The target is a sulfurtransferase of the TusA family, from the Cyanobacteriota/Melainabacteria group.

Target sequence: MAALARFLGGSLLVADFELDLRGVACPMNFVKTRLFLDKIQEGDLVTVLLDGGEPVESVSESVVQDGHTLESKSEAAEGHFKLSIRKGRF

Starting nanobody, numbered sequentially along its chain: EVQLVESGGGLVQAGGFLRLSCELRGSISSSIFVAWFRQAPGKEREFVAGMIDVTLYREFVKGRFTISRDNAKSTVYLQMSSLKPEDTAIYFCAREKDTGGNIYNPESWYWGRGTQVTVSS

Predicted starting complex, target first:
């Protein structure tokens, strides 16, 4: 199902979200990431904003272990990080 | 019984601002997910923004809309700025039931009656 991009009319559209977790320490940043990934469907994309260092690494590893895909990791000019996570099956 | 009452909708020109309010009557917990959805004519209802203590936004409203809540007043807000004609819709306040559903299942939510937002060009 992840091969479908978008359909006009909305029924099978994948959606893009932003979740801001800057200032949220481990392990709560991972807990909240998992919480919101559980509310969306396979193929949806969430961009998570995180402080650099341990938060970025911990969430990156955890979402992959949970079966999601980390599509990008980038540093913003302000110094925080953005993780683009594609919701996996289950 | 849980009741949600929206207000603040109206007619506004493109580029304008509106603040929607939703009073949640009944049991409200700071750990309950609250959200705004919208439904344009001929389209399915879609998630716009939601929160517990952190916020989740659809990409198409990022930077333009801000969700917030005032637990003391049992009120949720949606501050809308840089409004576009494509934002024209009925906006629904919603509160997640304790069933652990997702944003795509209407039965996972208690719904308000909605408030009309019309953005003219």
């Amino acid at each position: 199902m992840a091969a479908l991009a978008r359909f006009l009319g909305g029924s099978l559209l994948v959606a893009d979200f932003e979740l801001d977790l800057r200032g949220v320490a481990c392990p709560m940043n991972f807990v909240k990431t998992r919480l919101f990934l559980d509310k969306i469907q396979e193929g949806d994309l969430v961009t998570v904003l995180l402080d650099g260092g341990e938060p970025v690494e911990s969430v990156s590893e955890s979402v992959v272990q949970d079966g999601h895909t980390l599509e990008s990791k980038s540093e913003a000019a302000e110094g925080h990080f953005k993780l683009s996570i594609r919701k996996g099956r289950f | 019984e849980v009741q949600l009452v929206e207000s603040g909708g109206g007619l506004v020109q493109a580029g304008g601002f509106l603040r929607l309010s939703c009073e949640l009557r009944g049991s409200i917990s700071s750990s309950i997910f609250v959200a705004w959805f919208r439904q344009a004519p001929g389209k399915e209802r879609e998630f716009v923004a939601g929160m517990i203590d952190v916020t989740l936004y659809r990409e198409f409203v990022k930077g333009r809309f801000t969700i917030s809540r005032d637990n003391a007043k049992s009120t949720v807000y949606l501050q809308m700025s840089s409004l576009k004609p494509e934002d024209t819709a009925i906006y629904f306040c919603a509160r997640e039931k304790d069933t652990g559903g997702n944003i795509y299942n209407p039965e996972s939510w208690y719904w308000g009656r909605g408030t009309q937002v019309t953005v003219s060009s």

None of these binders has been made or tested, and every structure and binding effect is a prediction.

The first trial is T55G, in the binder's CDR2. In a word, its predicted binding is better. Threonine only grazes the target's E18, L19 and D20, and glycine does the same, so the contacts don't explain the gain. Glycine tolerates backbone angles that threonine resists, which may let the loop settle more comfortably. T55G joins the baseline, the best design so far.

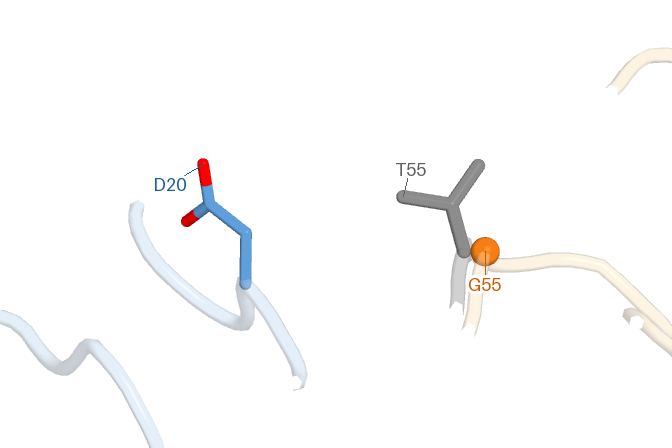
T55G near the target's D20, with the old side chain in gray, the new one in orange and target residues in blue. Throughout, dashed lines are the polar contacts of just the one model drawn; a bond that most other predictions lack is treated as absent in the text.

The next trial combines D53W in CDR2 with I103E in CDR3, and predicted binding is greatly diminished. In the baseline, D53 forms a salt bridge with the target's K32, while I103 rests against the target's F17 and shares a backbone hydrogen bond with its K39. The mutant cannot be placed with confidence. Tryptophan gives up a charge pair and glutamate puts a charge where a nonpolar contact was, so either could be responsible.

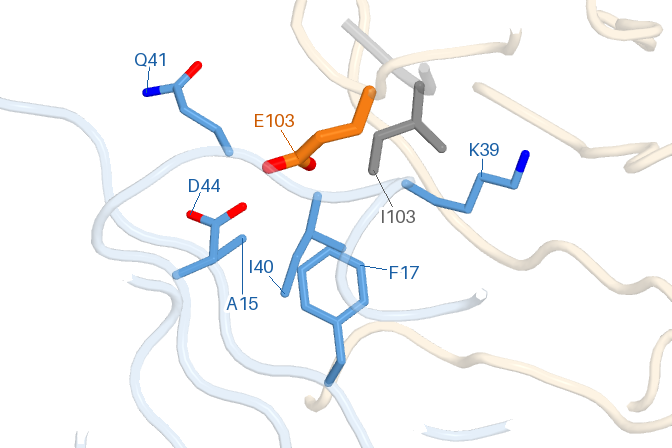
I103E with the target's F17, K39 and I40.

Relative to the baseline, E59A with I103Y is predicted to bind worse. Alanine in CDR2 keeps the backbone hydrogen bond to the target's D16 and removes a negative charge near its E18. Tyrosine keeps the backbone bond to the target's K39, but its ring lies against K39 and I40 instead of F17. The binder's F33 also loses touch with K39. Leaving F17 is a plausible cost, though the two changes cannot be separated.

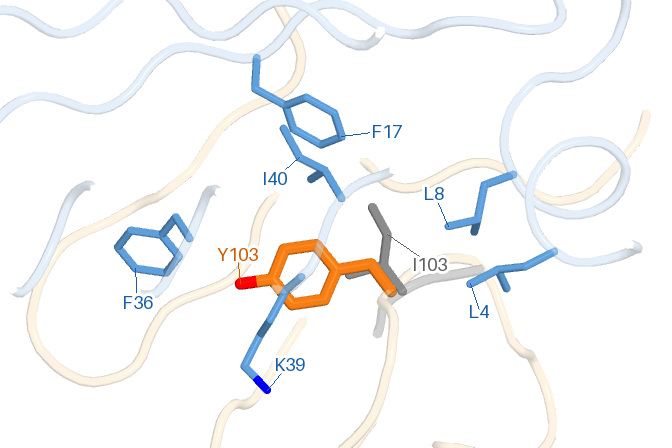
I103Y among the target's F17, F36, K39 and I40.

For Y104L in CDR3, the prediction comes down to this: much worse. The tyrosine lies against the target's R6, I40, Q41 and D44 and hydrogen-bonds to D44. Leucine trades all of this for a contact with the target's L8. It is shorter and has no polar tip, so hydrophobicity alone seems insufficient at this partly polar site.

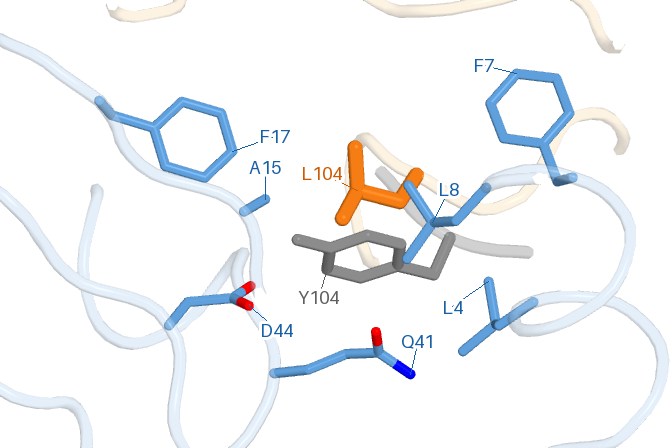
Y104L with the target's L8, Q41 and D44.

With L56F and E59Q together in CDR2, computed binding is enhanced. Leucine touches the target's F17 and F36, and the larger phenylalanine extends that contact to L19, I40 and V46, filling more of the hydrophobic patch between strands and helix. Glutamine keeps the backbone bond to the target's D16, drops the negative charge near E18, and both touches F17 and hydrogen-bonds to its backbone. Each change looks helpful, but the credit belongs to the pair. Both join T55G in the baseline.

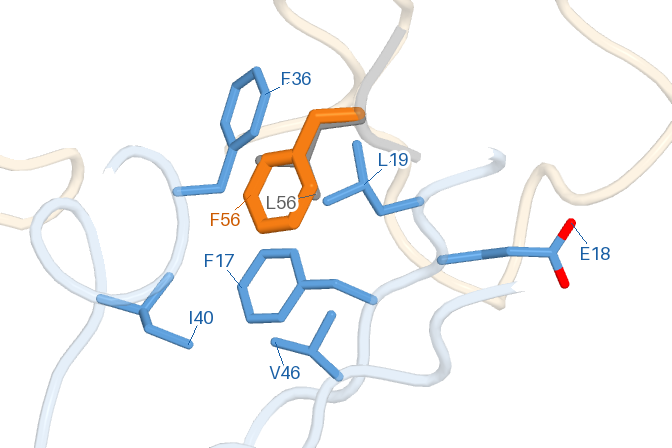
L56F among the target's F17, L19, F36, I40 and V46.

Compared with this new baseline, V54I with I103P is expected to bind far worse. V54, in CDR2, normally touches the target's F36, and I103 contacts its F17 and bonds to the backbone of K39. No reliable pose emerges for the mutant. Proline restricts the backbone and lacks an amide hydrogen, which could upset that pairing, while the extra carbon at position 54 could also play a part.

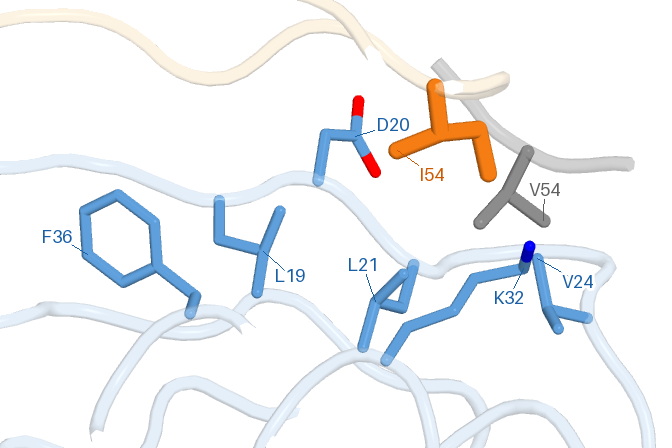
V54I near the target's L21, K32 and F36.

Summed up in a word, the forecast for F33L in CDR1 is worse. Phenylalanine contacts the target's F36 and K39, whereas leucine reaches only K39. The loss spreads: the binder's V54 leaves F36, and its F56 leaves the target's F17 and I40. This suggests that the ring at position 33 helps hold the neighboring hydrophobic contacts in place.

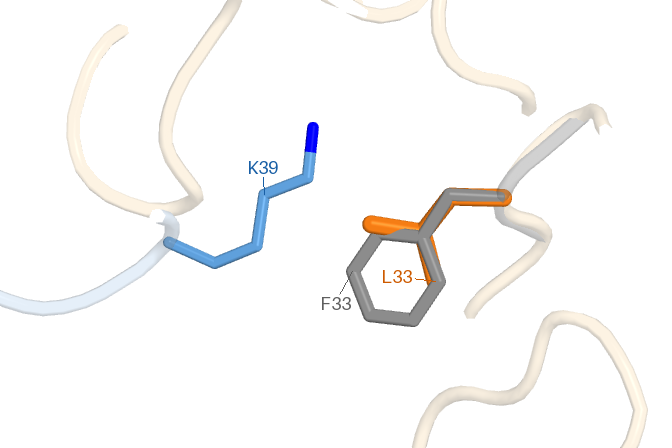
F33L beside the target's K39, with the old binder laid onto the new pose.

Mutant D53L shows sharply diminished binding in the model. Leucine is close to aspartate in size but uncharged, so the salt bridge with the target's K32 gives way to a glancing contact. The binder's V54 now touches K32, but both it and F33 lose the target's F36, and F56 loses the target's F17. With D53 changed alone, we can infer that its charge pair helps position the nearby nonpolar side chains.

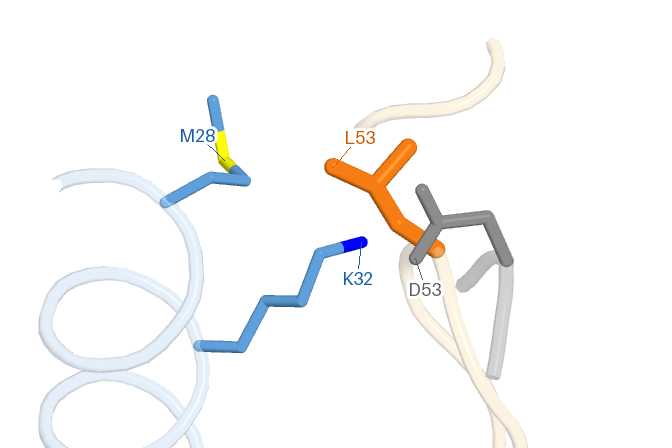
D53L with the target's M28 and K32.

Set against the baseline, Y57R in CDR2 is predicted to bind much worse. Arginine keeps the tyrosine's backbone hydrogen bond to the target's E18 and adds side-chain contact and a salt bridge there. Meanwhile, in CDR3, T99 loses its backbone hydrogen bond to the target's K39, and N102 loses contact with the same lysine. The local contacts don't explain so large a drop, but they show that a new salt bridge need not improve a design.

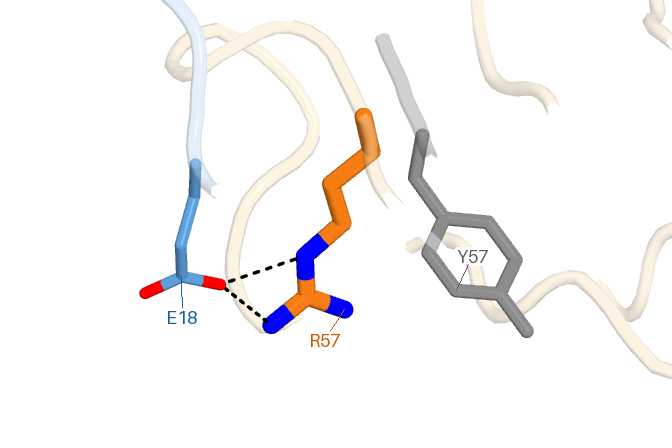
Y57R beside the target's E18.

The short verdict on G55E with Y104G is far weaker predicted binding. The model finds no convincing placement for this binder. Glutamate replaces a glycine that skirts the target's acidic E18 and D20, risking repulsion and restricting the loop. Glycine at 104 removes the ring that meets the target's I40, Q41 and D44. Y104L is already very costly alone, so this result says little about G55E itself.

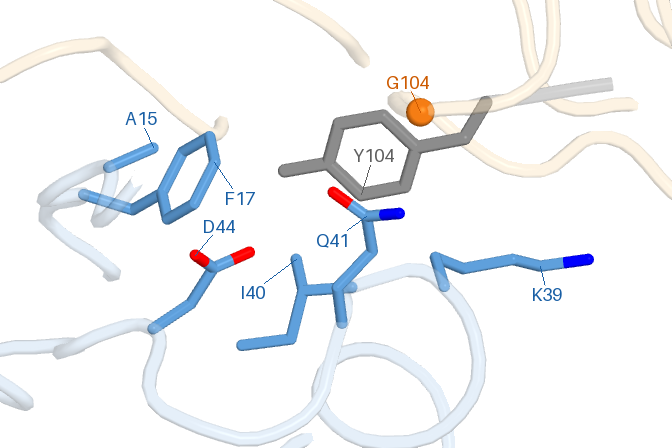
Y104G with the target's I40, Q41 and D44.

With R58G in CDR2, modelled binding falls steeply. Arginine lies along the target's A15 and F17 and hydrogen-bonds to the backbone of D16, while glycine only brushes D16 and F17. The binder's Q59 also loses its hold on F17, and its K62 no longer rests against the target's E18. The long side chain appears to brace this stretch against the target's strand, and glycine's flexibility may add to the loss.

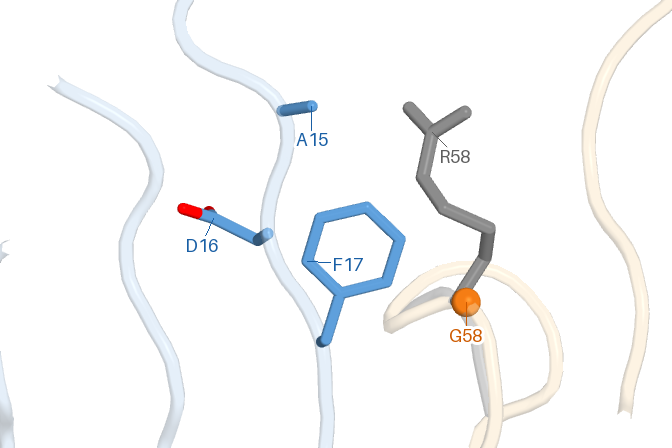
R58G with the target's A15, D16 and F17.

Relative to the baseline, V54Y is expected to bind far worse. Valine touches the target's F36, but tyrosine meets K32 instead, and the pose shifts. The binder's F33 loses F36 as well, and its F56 loses the target's F17 and I40. The ring is probably too bulky to sit here without displacing the rest of the interface.

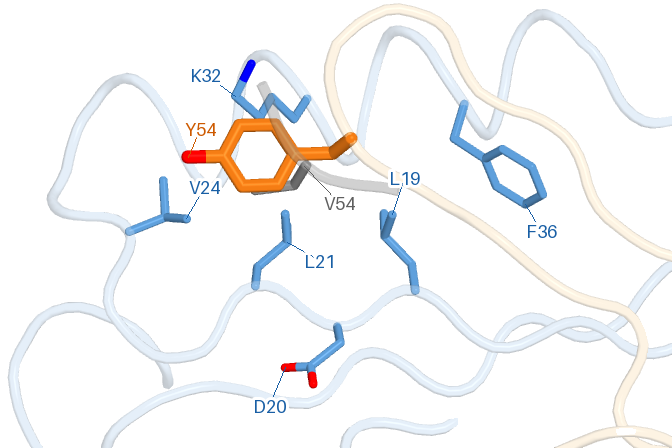
V54Y near the target's L21, K32 and F36.

Put briefly, R58K with Y104R is predicted to be much worse. Lysine keeps the contacts with the target's A15 and F17 but not the hydrogen bond to the D16 backbone. Arginine at 104 forms a salt bridge with the target's D44, bonds to the backbone of L13 and still touches Q41, yet gives up I40. The binder's Q59 loses the target's F17, and T99 loses its bond to K39. The blame cannot be divided, but the new polar contacts do not rescue the pair.

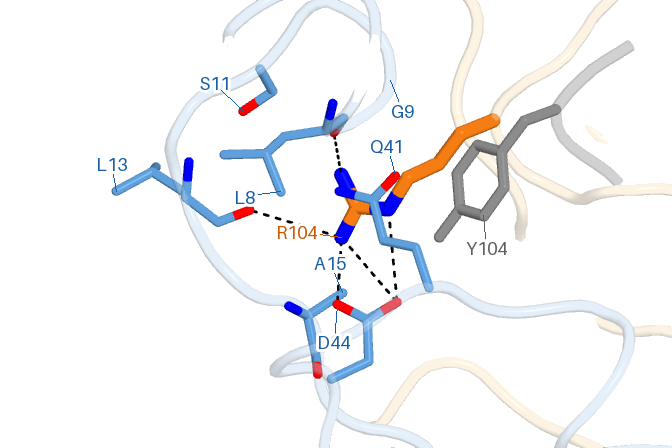
Y104R with the target's L13, Q41 and D44.

In the mutant carrying F56E and Q59N, computed binding is greatly diminished. The binder adopts a different pose, in which neither position keeps a stable contact with the target. Glutamate is poorly suited to the nonpolar patch that F56 fills, since burying a charge there would be costly. Asparagine may also be too short to reach the target's F17 backbone as glutamine does, though neither effect is isolated.

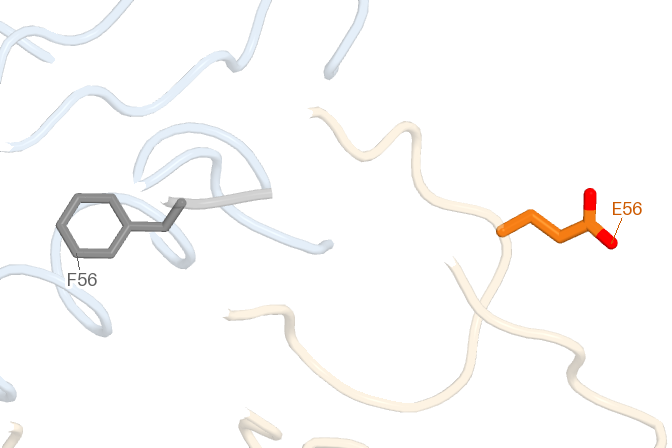
F56E, with the old binder laid onto the new pose and no target residue close enough to draw.

Compared with the baseline, N102Y in CDR3 is predicted to bind about the same. Asparagine touches the target's K39, and tyrosine keeps that contact while also reaching I40. The binder's I103 gains contact with K39, but T99 loses its backbone hydrogen bond to it. Gains and losses may roughly cancel, and the baseline keeps N102.

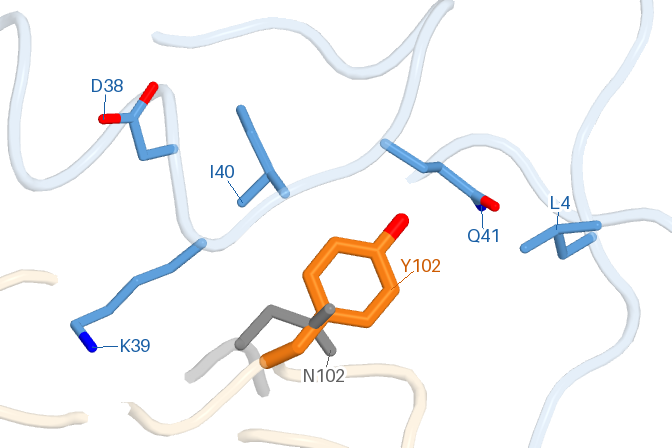
N102Y with the target's K39 and I40.

The outlook for D53V with Y57T, in brief, is far worse predicted binding. The pose changes, and neither new residue stays in contact with the target. Both the salt bridge to the target's K32 and the backbone hydrogen bond to its E18 disappear. This agrees with D53L, although the loss of Y57 may contribute too.

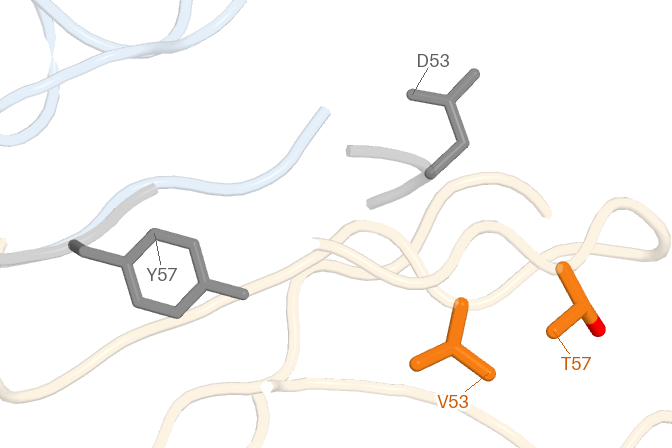
Y57T and D53V, with the old binder laid onto the new pose and no target residue close enough to draw.

For mutant Y104N, predicted binding is diminished. Asparagine touches and hydrogen-bonds to the target's Q41, but no longer reaches I40 or D44. The binder's T99 and N102 also lose their contacts with the target's K39. The drop is smaller than with leucine, suggesting that a polar group recovers part of what tyrosine offers, though not the reach of its ring.

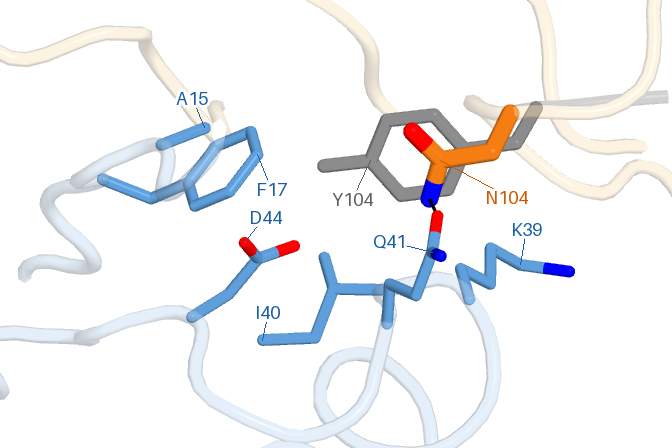
Y104N with the target's I40, Q41 and D44.

The best design overall carries T55G, L56F and E59Q. It is predicted to bind far better than the starting nanobody, and its interface is modelled with confidence.

Final sequence: EVQLVESGGGLVQAGGFLRLSCELRGSISSSIFVAWFRQAPGKEREFVAGMIDVGFYRQFVKGRFTISRDNAKSTVYLQMSSLKPEDTAIYFCAREKDTGGNIYNPESWYWGRGTQVTVSS

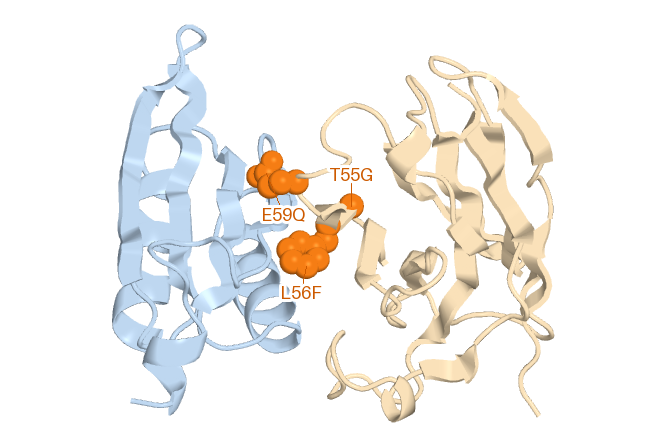
The final complex, with the target in pale blue, the binder in pale orange and the side chains that differ from the start as orange spheres.

Against this target, the predictions favor a closely fitted hydrophobic center. The binder's F56 fills the patch formed by the target's F17, L19, F36, I40 and V46. Around it, the preferred side chains are an aromatic ring at 33 and a compact valine at 54, both against the target's F36. The binder's F47 and I103 rest against the target's F17, although I103 is only ever changed alongside another residue.

Along the target's strand from D16 to E18, the predictions favor backbone pairing through the binder's Y57 and Q59, with arginine at 58 as a brace and glycine at 55 just before it. The neutral glutamine at 59 is supported only in combination with F56. At the edges, they favor aspartate at 53 opposite the target's K32, and tyrosine at 104, whose ring and hydroxyl span the target's I40, Q41 and D44. Salt bridges from the binder's K62 to the target's E18 and from E96 to K39 are present but never varied, while position 102 accepts asparagine or tyrosine.

The models argue against removing the charge at 53, placing a bulky ring at 54, shrinking 33, 58 or 104 and, less directly, putting a charge at 56. They also caution against counting on a new salt bridge, as at 57, when contacts elsewhere are lost along the way.